The target is the bacterial redox-sensing transcriptional repressor Rex.

Target sequence: MQTISKRISIPTLRRLPSYYHILCQQSEIGIEYISSASMANLLGIDDTQVRKDIAITGYNGKPKVGFEIKDSKAHFEKFLGFNNKKRAFIIGAGNLGIALAKYQDFNKYGLEIVALFDNDPHKIGLKIGYKKVFSIFDLTNLEKEINAHMAILTVPAENAQDVADSIVNAGIKTIWNFAPINLRVPDDVLVWNQDLIASFVTLSLMLSSNKQELNKEVCTLI

Starting minibinder sequence: SNPRGEILFKTLKLFEDKDELREMKSGVLDFFKKFGVSDEVRSKFNIMMQAAINGEEFSSVEDVLKDGSNLLLFAWGLLVYLFKKQ

The predicted pose of the binder on its target:
């Protein structure tokens, strides 16, 4: 595995999970090898881009046979850190936040939800499995104890900037933003925007314009 | 006004095959039940989906779609369903 990769662009990092998911899907139907051209076709992107992205991770395919799915899948699991758990807070114990806290597949991808936060007195103290909902005012103190790698922001748009400011003030440097607004944060804070409504609209429009063929290329880009 | 709720609802109405919408409704409701989404919230999702199936206007679901946290949850459930069906 190539560790000089600290200079990997955000667009490349966003595409890597999609390559992993293709490898998983092909493995499930018994395929042992896949070419970069086949991966590119399934994703609807340029083959040169796929080869460049995979090469940046330090994985080399075999000439004439391509990427062995078993080995490349294990490579991506290691490269993406799925075997090294990162701790995350969920900010917003609304319906999406609670659903994400229960989503066990995060552990499979190396993410552990360790606490939720809300300012609603009716929600503070609730337990979601072994996780608790804390007051947002406890965020800085709990962060000192846990040192979370990421905060997952699931509050409505009207509250999102104030919550983001609280997250930054607590010292958290990575925000996974599900609110449909652009956050203003210091340059050293990474924000990963996940606009679920826009994604659903885009996917649905593409399905409407090409009922069968287009959906495979778009649907794997989450 | 609620433009994001309106966009979500109008997007559902783009599905010309109502059987697709019925399957989507059922699949997402089952998914929400597995994750412990409350009966109240699941009922609101059902109302939204049934209104889209019936060809109703956004005005008929305006109250159901007021809550921004519900909108995010509904979008999430719909996306997960579509990717799993693929």
């Amino acid at each position: 595995m190539q560790t000089i990769s600290k200079r990997i662009s955000i667009p490349t990092l966003r595409r890597l999970p999609s390559y992993y998911h293709i490898l998983c899907q092909q493995s499930e139907i018994g395929i042992e090898y896949i070419s970069s051209a086949s991966m590119a076709n399934l994703l609807g992107i340029d083959d040169t881009q796929v080869r460049k992205d995979i090469a940046i991770t330090g994985y080399n395919g075999k000439p004439k046979v391509g990427f062995e799915i078993k080995d490349s899948k294990a490579h991506f699991e290691k490269f993406l850190g799925f075997n090294n758990k990162k701790r995350a807070f969920i900010i917003g114990a609304g319906n999406l936040g609670i659903a994400l806290a229960k989503y066990q597949d995060f552990n499979k991808y190396g993410l552990e939800i360790v606490a939720l936060f809300d300012n609603d007195p009716h929600k503070i103290g609730l337990k979601i499995g072994y996780k608790k909902v804390f007051s947002i005012f406890d965020l800085t103190n709990l962060e000192k104890e846990i040192n979370a790698h990421m905060a997952i922001l699931t509050v409505p748009a009207e509250n999102a900037q104030d919550v983001a400011d609280s997250i930054v003030n607590a010292g958290i440097k990575t925000i996974w933003n599900f609110a449909p607004i652009n956050l203003r944060v210091p340059d050293d804070v990474l924000v990963w925007n996940q606009d679920l409504i826009a994604s659903f609209v885009t996917l649905s429009l593409m399905l409407s314009s090409n009922k069968q063929e287009l959906n495979k290329e778009v649907c794997t880009l989450i | 006004s609620n433009p994001r709720g309106e966009i979500l609802f109008k997007t559902l109405k783009l599905f010309e095959d109502k059987d697709e919408l019925r399957e989507m409704k059922s699949g997402v409701l089952d998914f929400f039940k597995k994750f412990g989404v409350s009966d109240e919230v699941r009922s609101k999702f059902n109302i939204m989906m049934q209104a889209a199936i019936n060809g109703e206007e956004f005005s008929s679901v305006e109250d159901v779609l007021k809550d921004g946290s519900n909108l995010l949850l509904f979008a999430w459930g719909l996306l997960v369903y579509l990717f799993k069906k693929q």

All structures and binding outcomes described here come from computation, and none has been measured.

## Step 1: F83L

Phe83, on the binder's helix 5, rests against Rex Leu203. Replacing it with leucine is predicted to improve binding. Leu83 has the same partner, so the contacts alone do not explain the gain. F83L is carried forward into the parent sequence, the best design so far, against which the next step is judged.

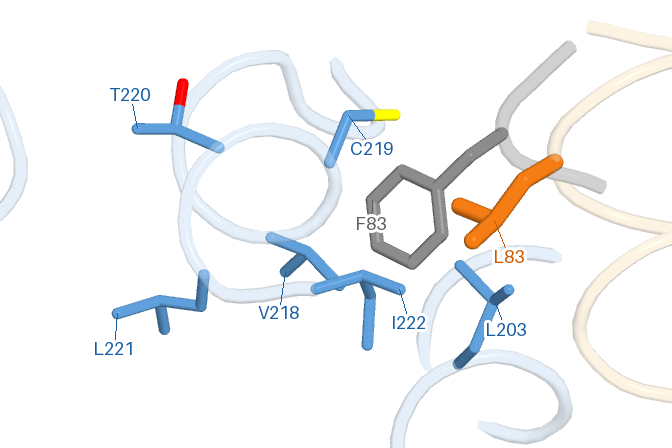
F83L near Rex Leu203, with the old side chain in gray, the new one in orange and target residues in blue. Dashes in these pictures mark polar contacts in a single prediction; the text goes by what most predictions agree on, which may be fewer bonds.

## Step 2: F35L

Phe35, on binder helix 2, lies against Rex Lys102 and hydrogen-bonds to it through the backbone. With leucine here, predicted binding is greatly improved.

Both interactions persist. Elsewhere, binder Phe31 meets Rex Tyr103 and binder Ser69 and Leu73 engage Rex Leu96, while binder Val41 draws away from Rex Asn95. The smaller side chain may let the surrounding interface settle more closely. F35L joins the parent sequence.

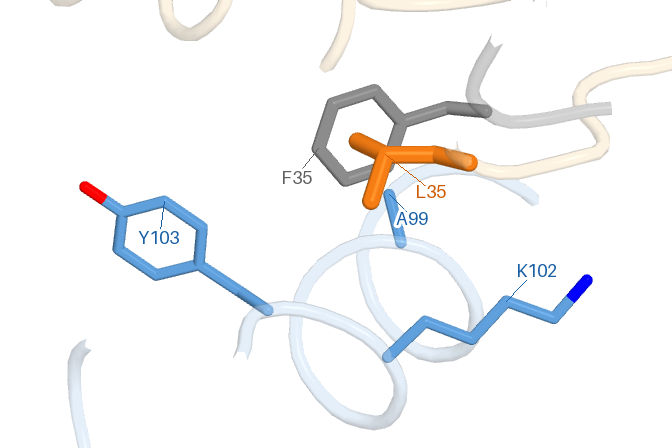
F35L beside Rex Ala99, Lys102 and Tyr103.

## Step 3: S69F

Ser69, on binder helix 5, hydrogen-bonds to the backbone of Rex Asn95 and Leu96. The phenylalanine variant is predicted to bind far worse. Its ring cannot form those bonds and lies against Rex Val155 and Pro156 instead, apparently a poor exchange for a polar anchor. Ser69 stays.

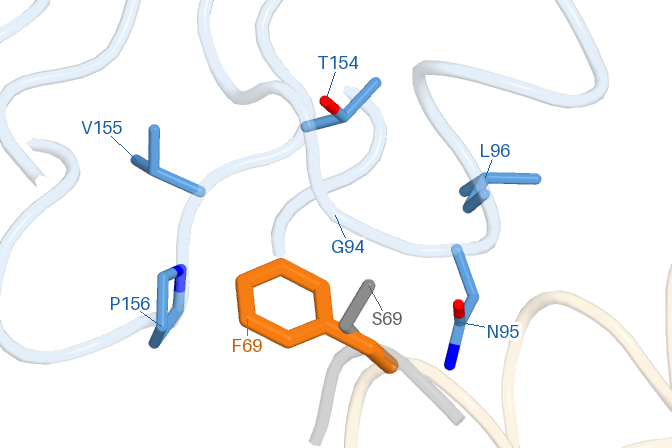
S69F with Rex Asn95, Leu96, Val155 and Pro156.

## Step 4: S69D+L72Q

This step changes the binder's backbone-binding Ser69 to aspartate and Leu72, which touches Rex Leu96 from the next helical turn, to glutamine. Together they are predicted to improve binding.

Asp69 keeps the backbone hydrogen bonds and nestles against Rex Gly94 and Asn95. A carboxylate generally suits the exposed backbone NH groups at the start of a helix, as here. Gln72 still touches Rex Leu96, reaches Leu196 and hydrogen-bonds to the Phe178 backbone. These additions may outweigh the contacts lost by binder Leu71 and Leu73, though neither substitution can be credited alone. Both enter the parent sequence.

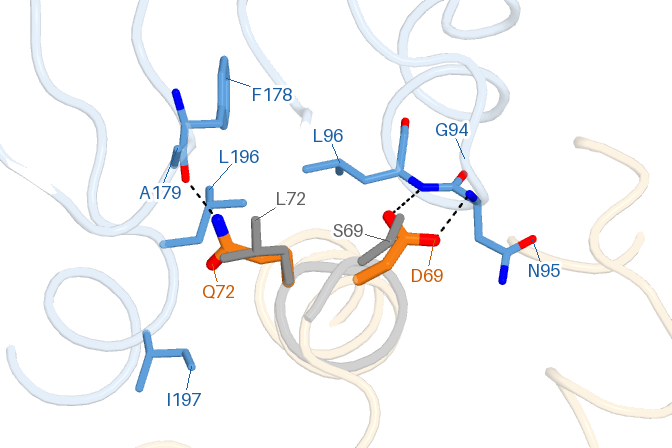
S69D+L72Q among Rex Gly94, Asn95, Leu96, Phe178 and Leu196.

## Step 5: Q72L+W76F

Binder Gln72, bonded to the Rex Phe178 backbone, returns to leucine. Phenylalanine replaces binder Trp76, which spans Rex Leu96, Ala99, Leu100, Tyr103 and Leu196. Predicted binding is essentially unchanged.

The hydrogen bond disappears, but Phe76 covers the same patch except for Ala99. New nonpolar contacts, including binder Leu71 and Leu72 with Rex Ile197, may offset the losses. The parent sequence is retained.

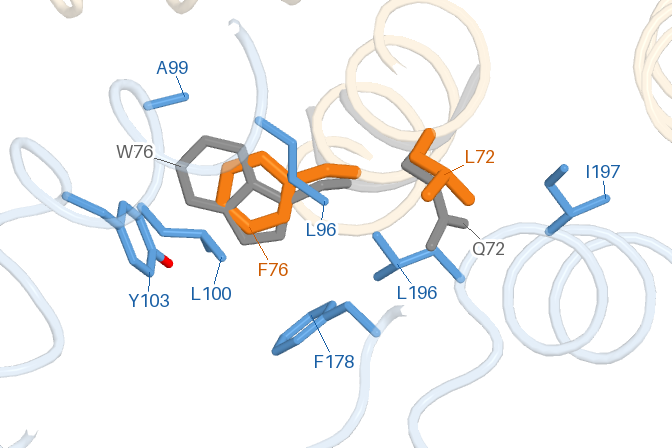
Q72L+W76F with Rex Leu96, Tyr103, Phe178, Leu196 and Ile197.

## Step 6: Q72H

Histidine replaces binder Gln72, whose partners are Rex Leu96, Leu196 and Phe178. The variant is predicted to bind about as well as the parent sequence. His72 trades all these partners for Rex Pro180, and binder Leu71 regains Rex Ile197, suggesting that glutamine's particular contacts are replaceable. Gln72 is kept.

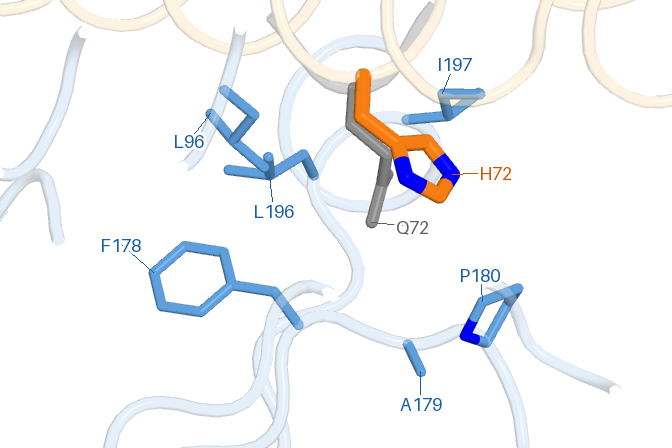
Q72H near Rex Leu96, Phe178, Pro180 and Leu196.

## Step 7: D69T

Binder Asp69 holds the backbone of Rex Asn95 and Leu96. Substituting threonine is predicted to impair binding severely. Thr69 touches Rex Pro156 and makes neither bond, while binder Gln72 and Trp76 both lose Rex Leu96. Since serine could form these bonds, threonine's branched shape may keep its hydroxyl from lining up. Asp69 remains.

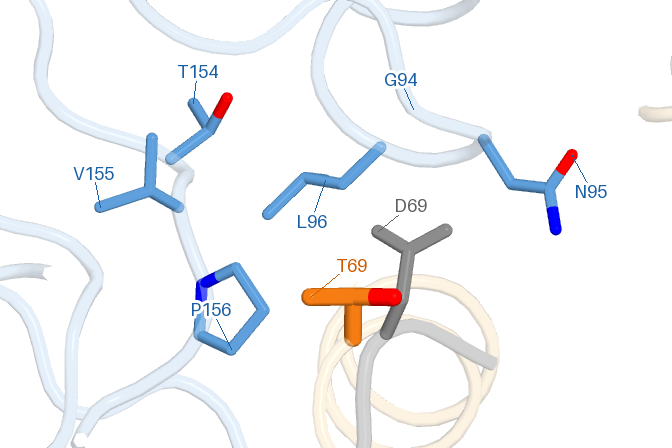
D69T with Rex Gly94, Asn95, Leu96 and Pro156.

## Step 8: V41H+W76L

Val41, on binder helix 3, only grazes Rex Asn95 and becomes histidine. Binder Trp76, spread over the hydrophobic patch around Rex Leu100, becomes leucine. Predicted binding is sharply reduced.

His41 gains a hydrogen bond to Rex Asn95, but Leu76 reaches only Rex Leu196, and binder Phe31, Leu73 and Lys84 also lose interactions. Uncovering the patch is a plausible cause, although the two substitutions are not tested separately. Neither is kept.

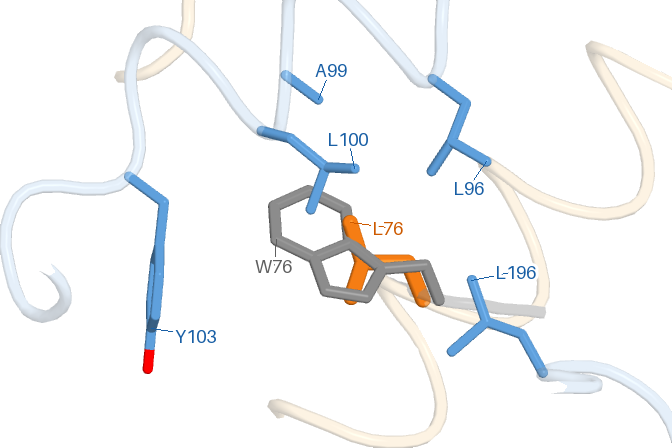
W76L with Rex Leu96, Ala99, Leu100, Tyr103 and Leu196.

## Step 9: G36K

Gly36 sits in a binder loop, just within reach of Rex Lys102. Lysine leaves predicted binding about the same. Its contact is equally marginal, so this position probably contributes little to the interface. The parent sequence keeps glycine.

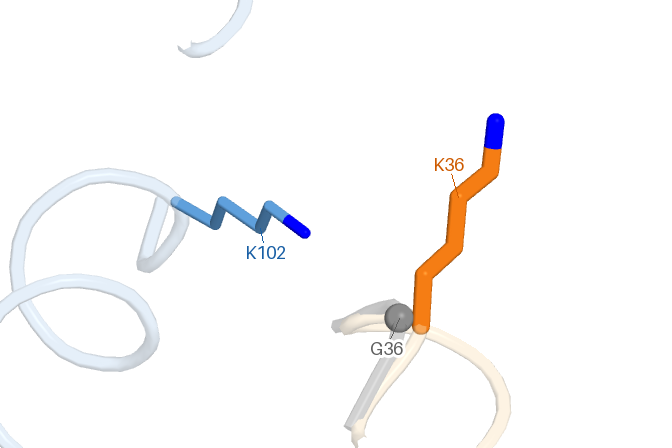
G36K beside Rex Lys102.

## Step 10: K84R

Lys84, on binder helix 5, forms a salt bridge with Rex Asp105. With arginine, predicted binding is effectively unchanged. Arg84 makes the same bridge, suggesting that either positive side chain serves. Lys84 stays.

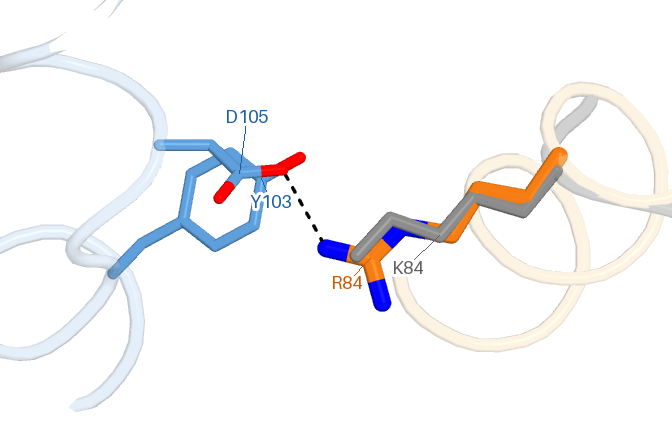
K84R near Rex Tyr103 and Asp105.

## Step 11: R4M

Arg4, on binder helix 1, lies along Rex Pro180 and Ile197 and pairs its charge with Asp195. The methionine variant is predicted to bind worse. Met4 retains only Ile197. Methionine mimics arginine's nonpolar stem but lacks its charged tip, so the missing salt bridge and proline contact are likely causes. The substitution is dropped.

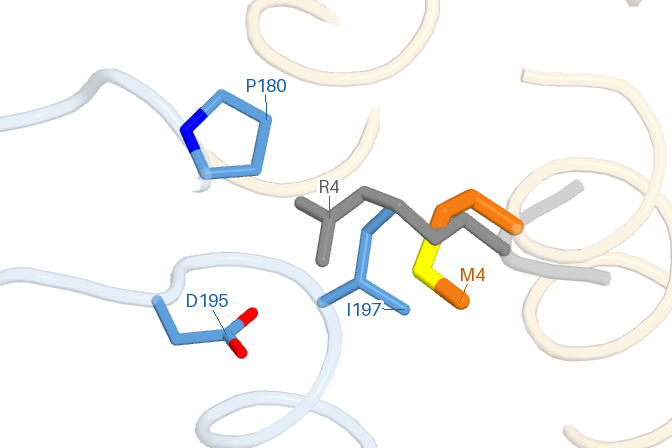
R4M with Rex Pro180, Asp195 and Ile197.

## Step 12: V80Y

Val80, on binder helix 5, makes only glancing contact with Rex Tyr103. Tyrosine here has little effect on predicted binding. The larger ring engages Tyr103 no further. Binder Leu35 and Leu73 shift their contacts and Trp76 loses Rex Leu96, with gains and losses perhaps cancelling. Val80 is retained.

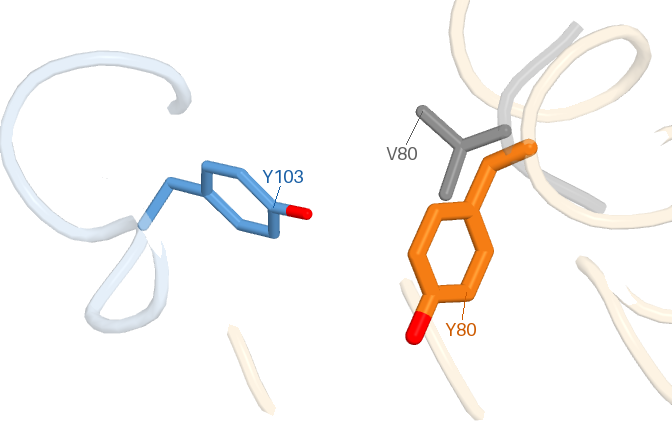
V80Y beside Rex Tyr103.

## Step 13: L73A

Leu73, on binder helix 5, leans on Rex Leu96. Trimming it to alanine is predicted to impair binding greatly. Ala73 touches Rex Asn95 instead, binder Asp69 adds a hydrogen bond to that residue, and binder Gln86 loses Rex Leu207. A methyl group is probably too short to replace the hydrophobic contact between the leucines. The parent sequence stands.

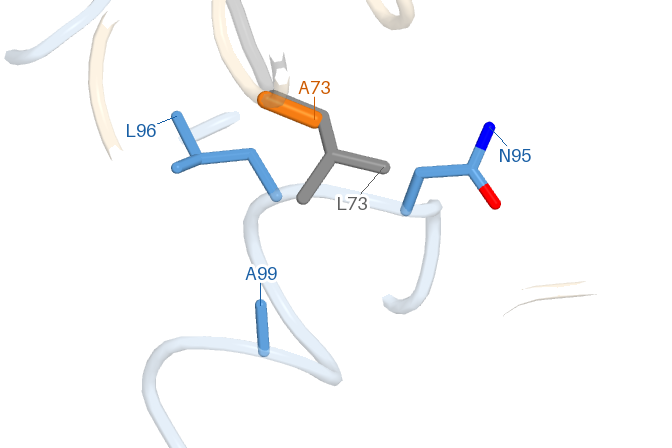
L73A with Rex Asn95, Leu96 and Ala99.

## Step 14: L73F

The same binder leucine, next to Rex Leu96, now becomes phenylalanine. Predicted binding is reduced. Phe73 touches both Rex Asn95 and Leu96, but binder Asp69 loses its hold on Rex Gly94 and Asn95, including a backbone hydrogen bond. The bulky ring seems to disturb the neighboring anchor. Leu73 stays.

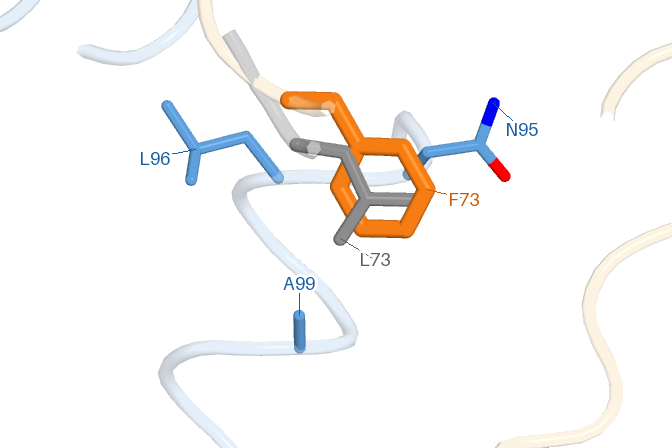
L73F near Rex Asn95, Leu96 and Ala99.

## Step 15: V41H+L82Y

Histidine again replaces binder Val41, at the fringe of Rex Asn95. Tyrosine replaces Leu82 on binder helix 5, which sits among Rex Phe200, Leu203 and Leu207. The variant is predicted to bind much worse.

His41 hydrogen-bonds to Rex Asn95, Tyr82 loses Rex Phe200, and binder Leu73 loses Rex Leu96. Tyrosine may fit this nonpolar surface poorly, but V41H also appears in step 8 and could contribute to both declines. Neither substitution is carried forward.

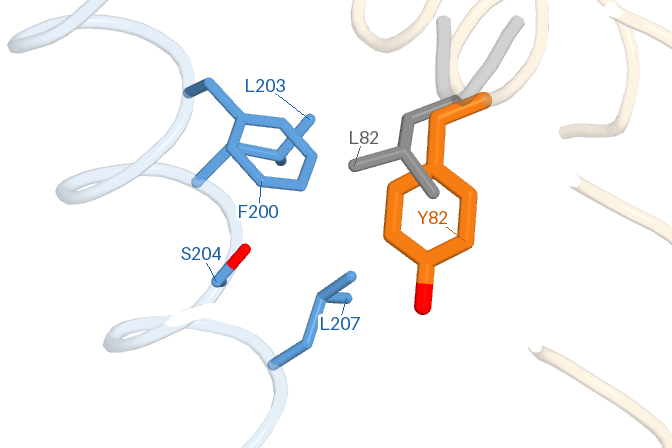
L82Y with Rex Phe200, Leu203, Ser204 and Leu207.

## The best design and what Rex favors

The best design in the series carries F35L+S69D+L72Q+F83L and is predicted to bind far better than the starting minibinder, with a confidently modelled interface.

Final sequence: SNPRGEILFKTLKLFEDKDELREMKSGVLDFFKKLGVSDEVRSKFNIMMQAAINGEEFSSVEDVLKDGDNLQLFAWGLLVYLLKKQ

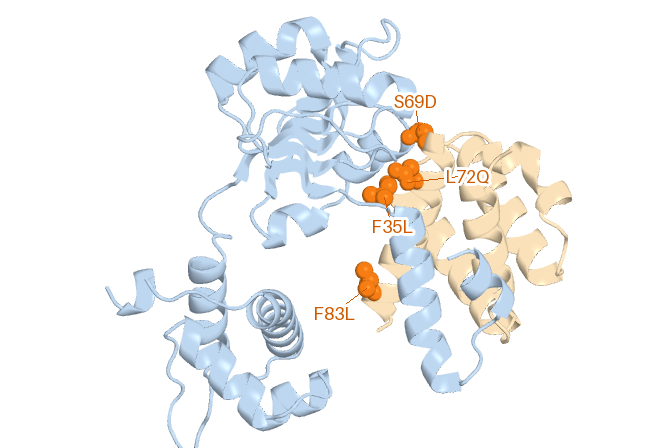
The final complex, with Rex in pale blue, the binder in pale orange and side chains that differ from the start as orange spheres.

The predictions favor a largely hydrophobic face on binder helix 5. Leu73 and Trp76 cover the patch around Rex Leu96, while binder Ala75, Leu78, Leu79, Leu82 and Leu83 follow the Rex helix from Leu196 to Leu207, helped by binder Leu8, Thr11 and Leu12. Leucine is preferred over phenylalanine at binder positions 35, 73 and 83, and over alanine at 73. Position 76 appears to need an aromatic ring, though that evidence comes only from paired substitutions.

Polar anchors complete the predicted interface. Binder position 69 favors a small side chain that can bond to the Rex Asn95 and Leu96 backbone, such as aspartate or serine, and position 4 favors arginine opposite Rex Asp195. Binder positions 36, 72 and 80 tolerate the alternatives tried, and 84 accepts lysine or arginine. The predictions argue against threonine or a bulky ring at 69, removing the charge at 4, and combining His41 with either Leu76 or Tyr82.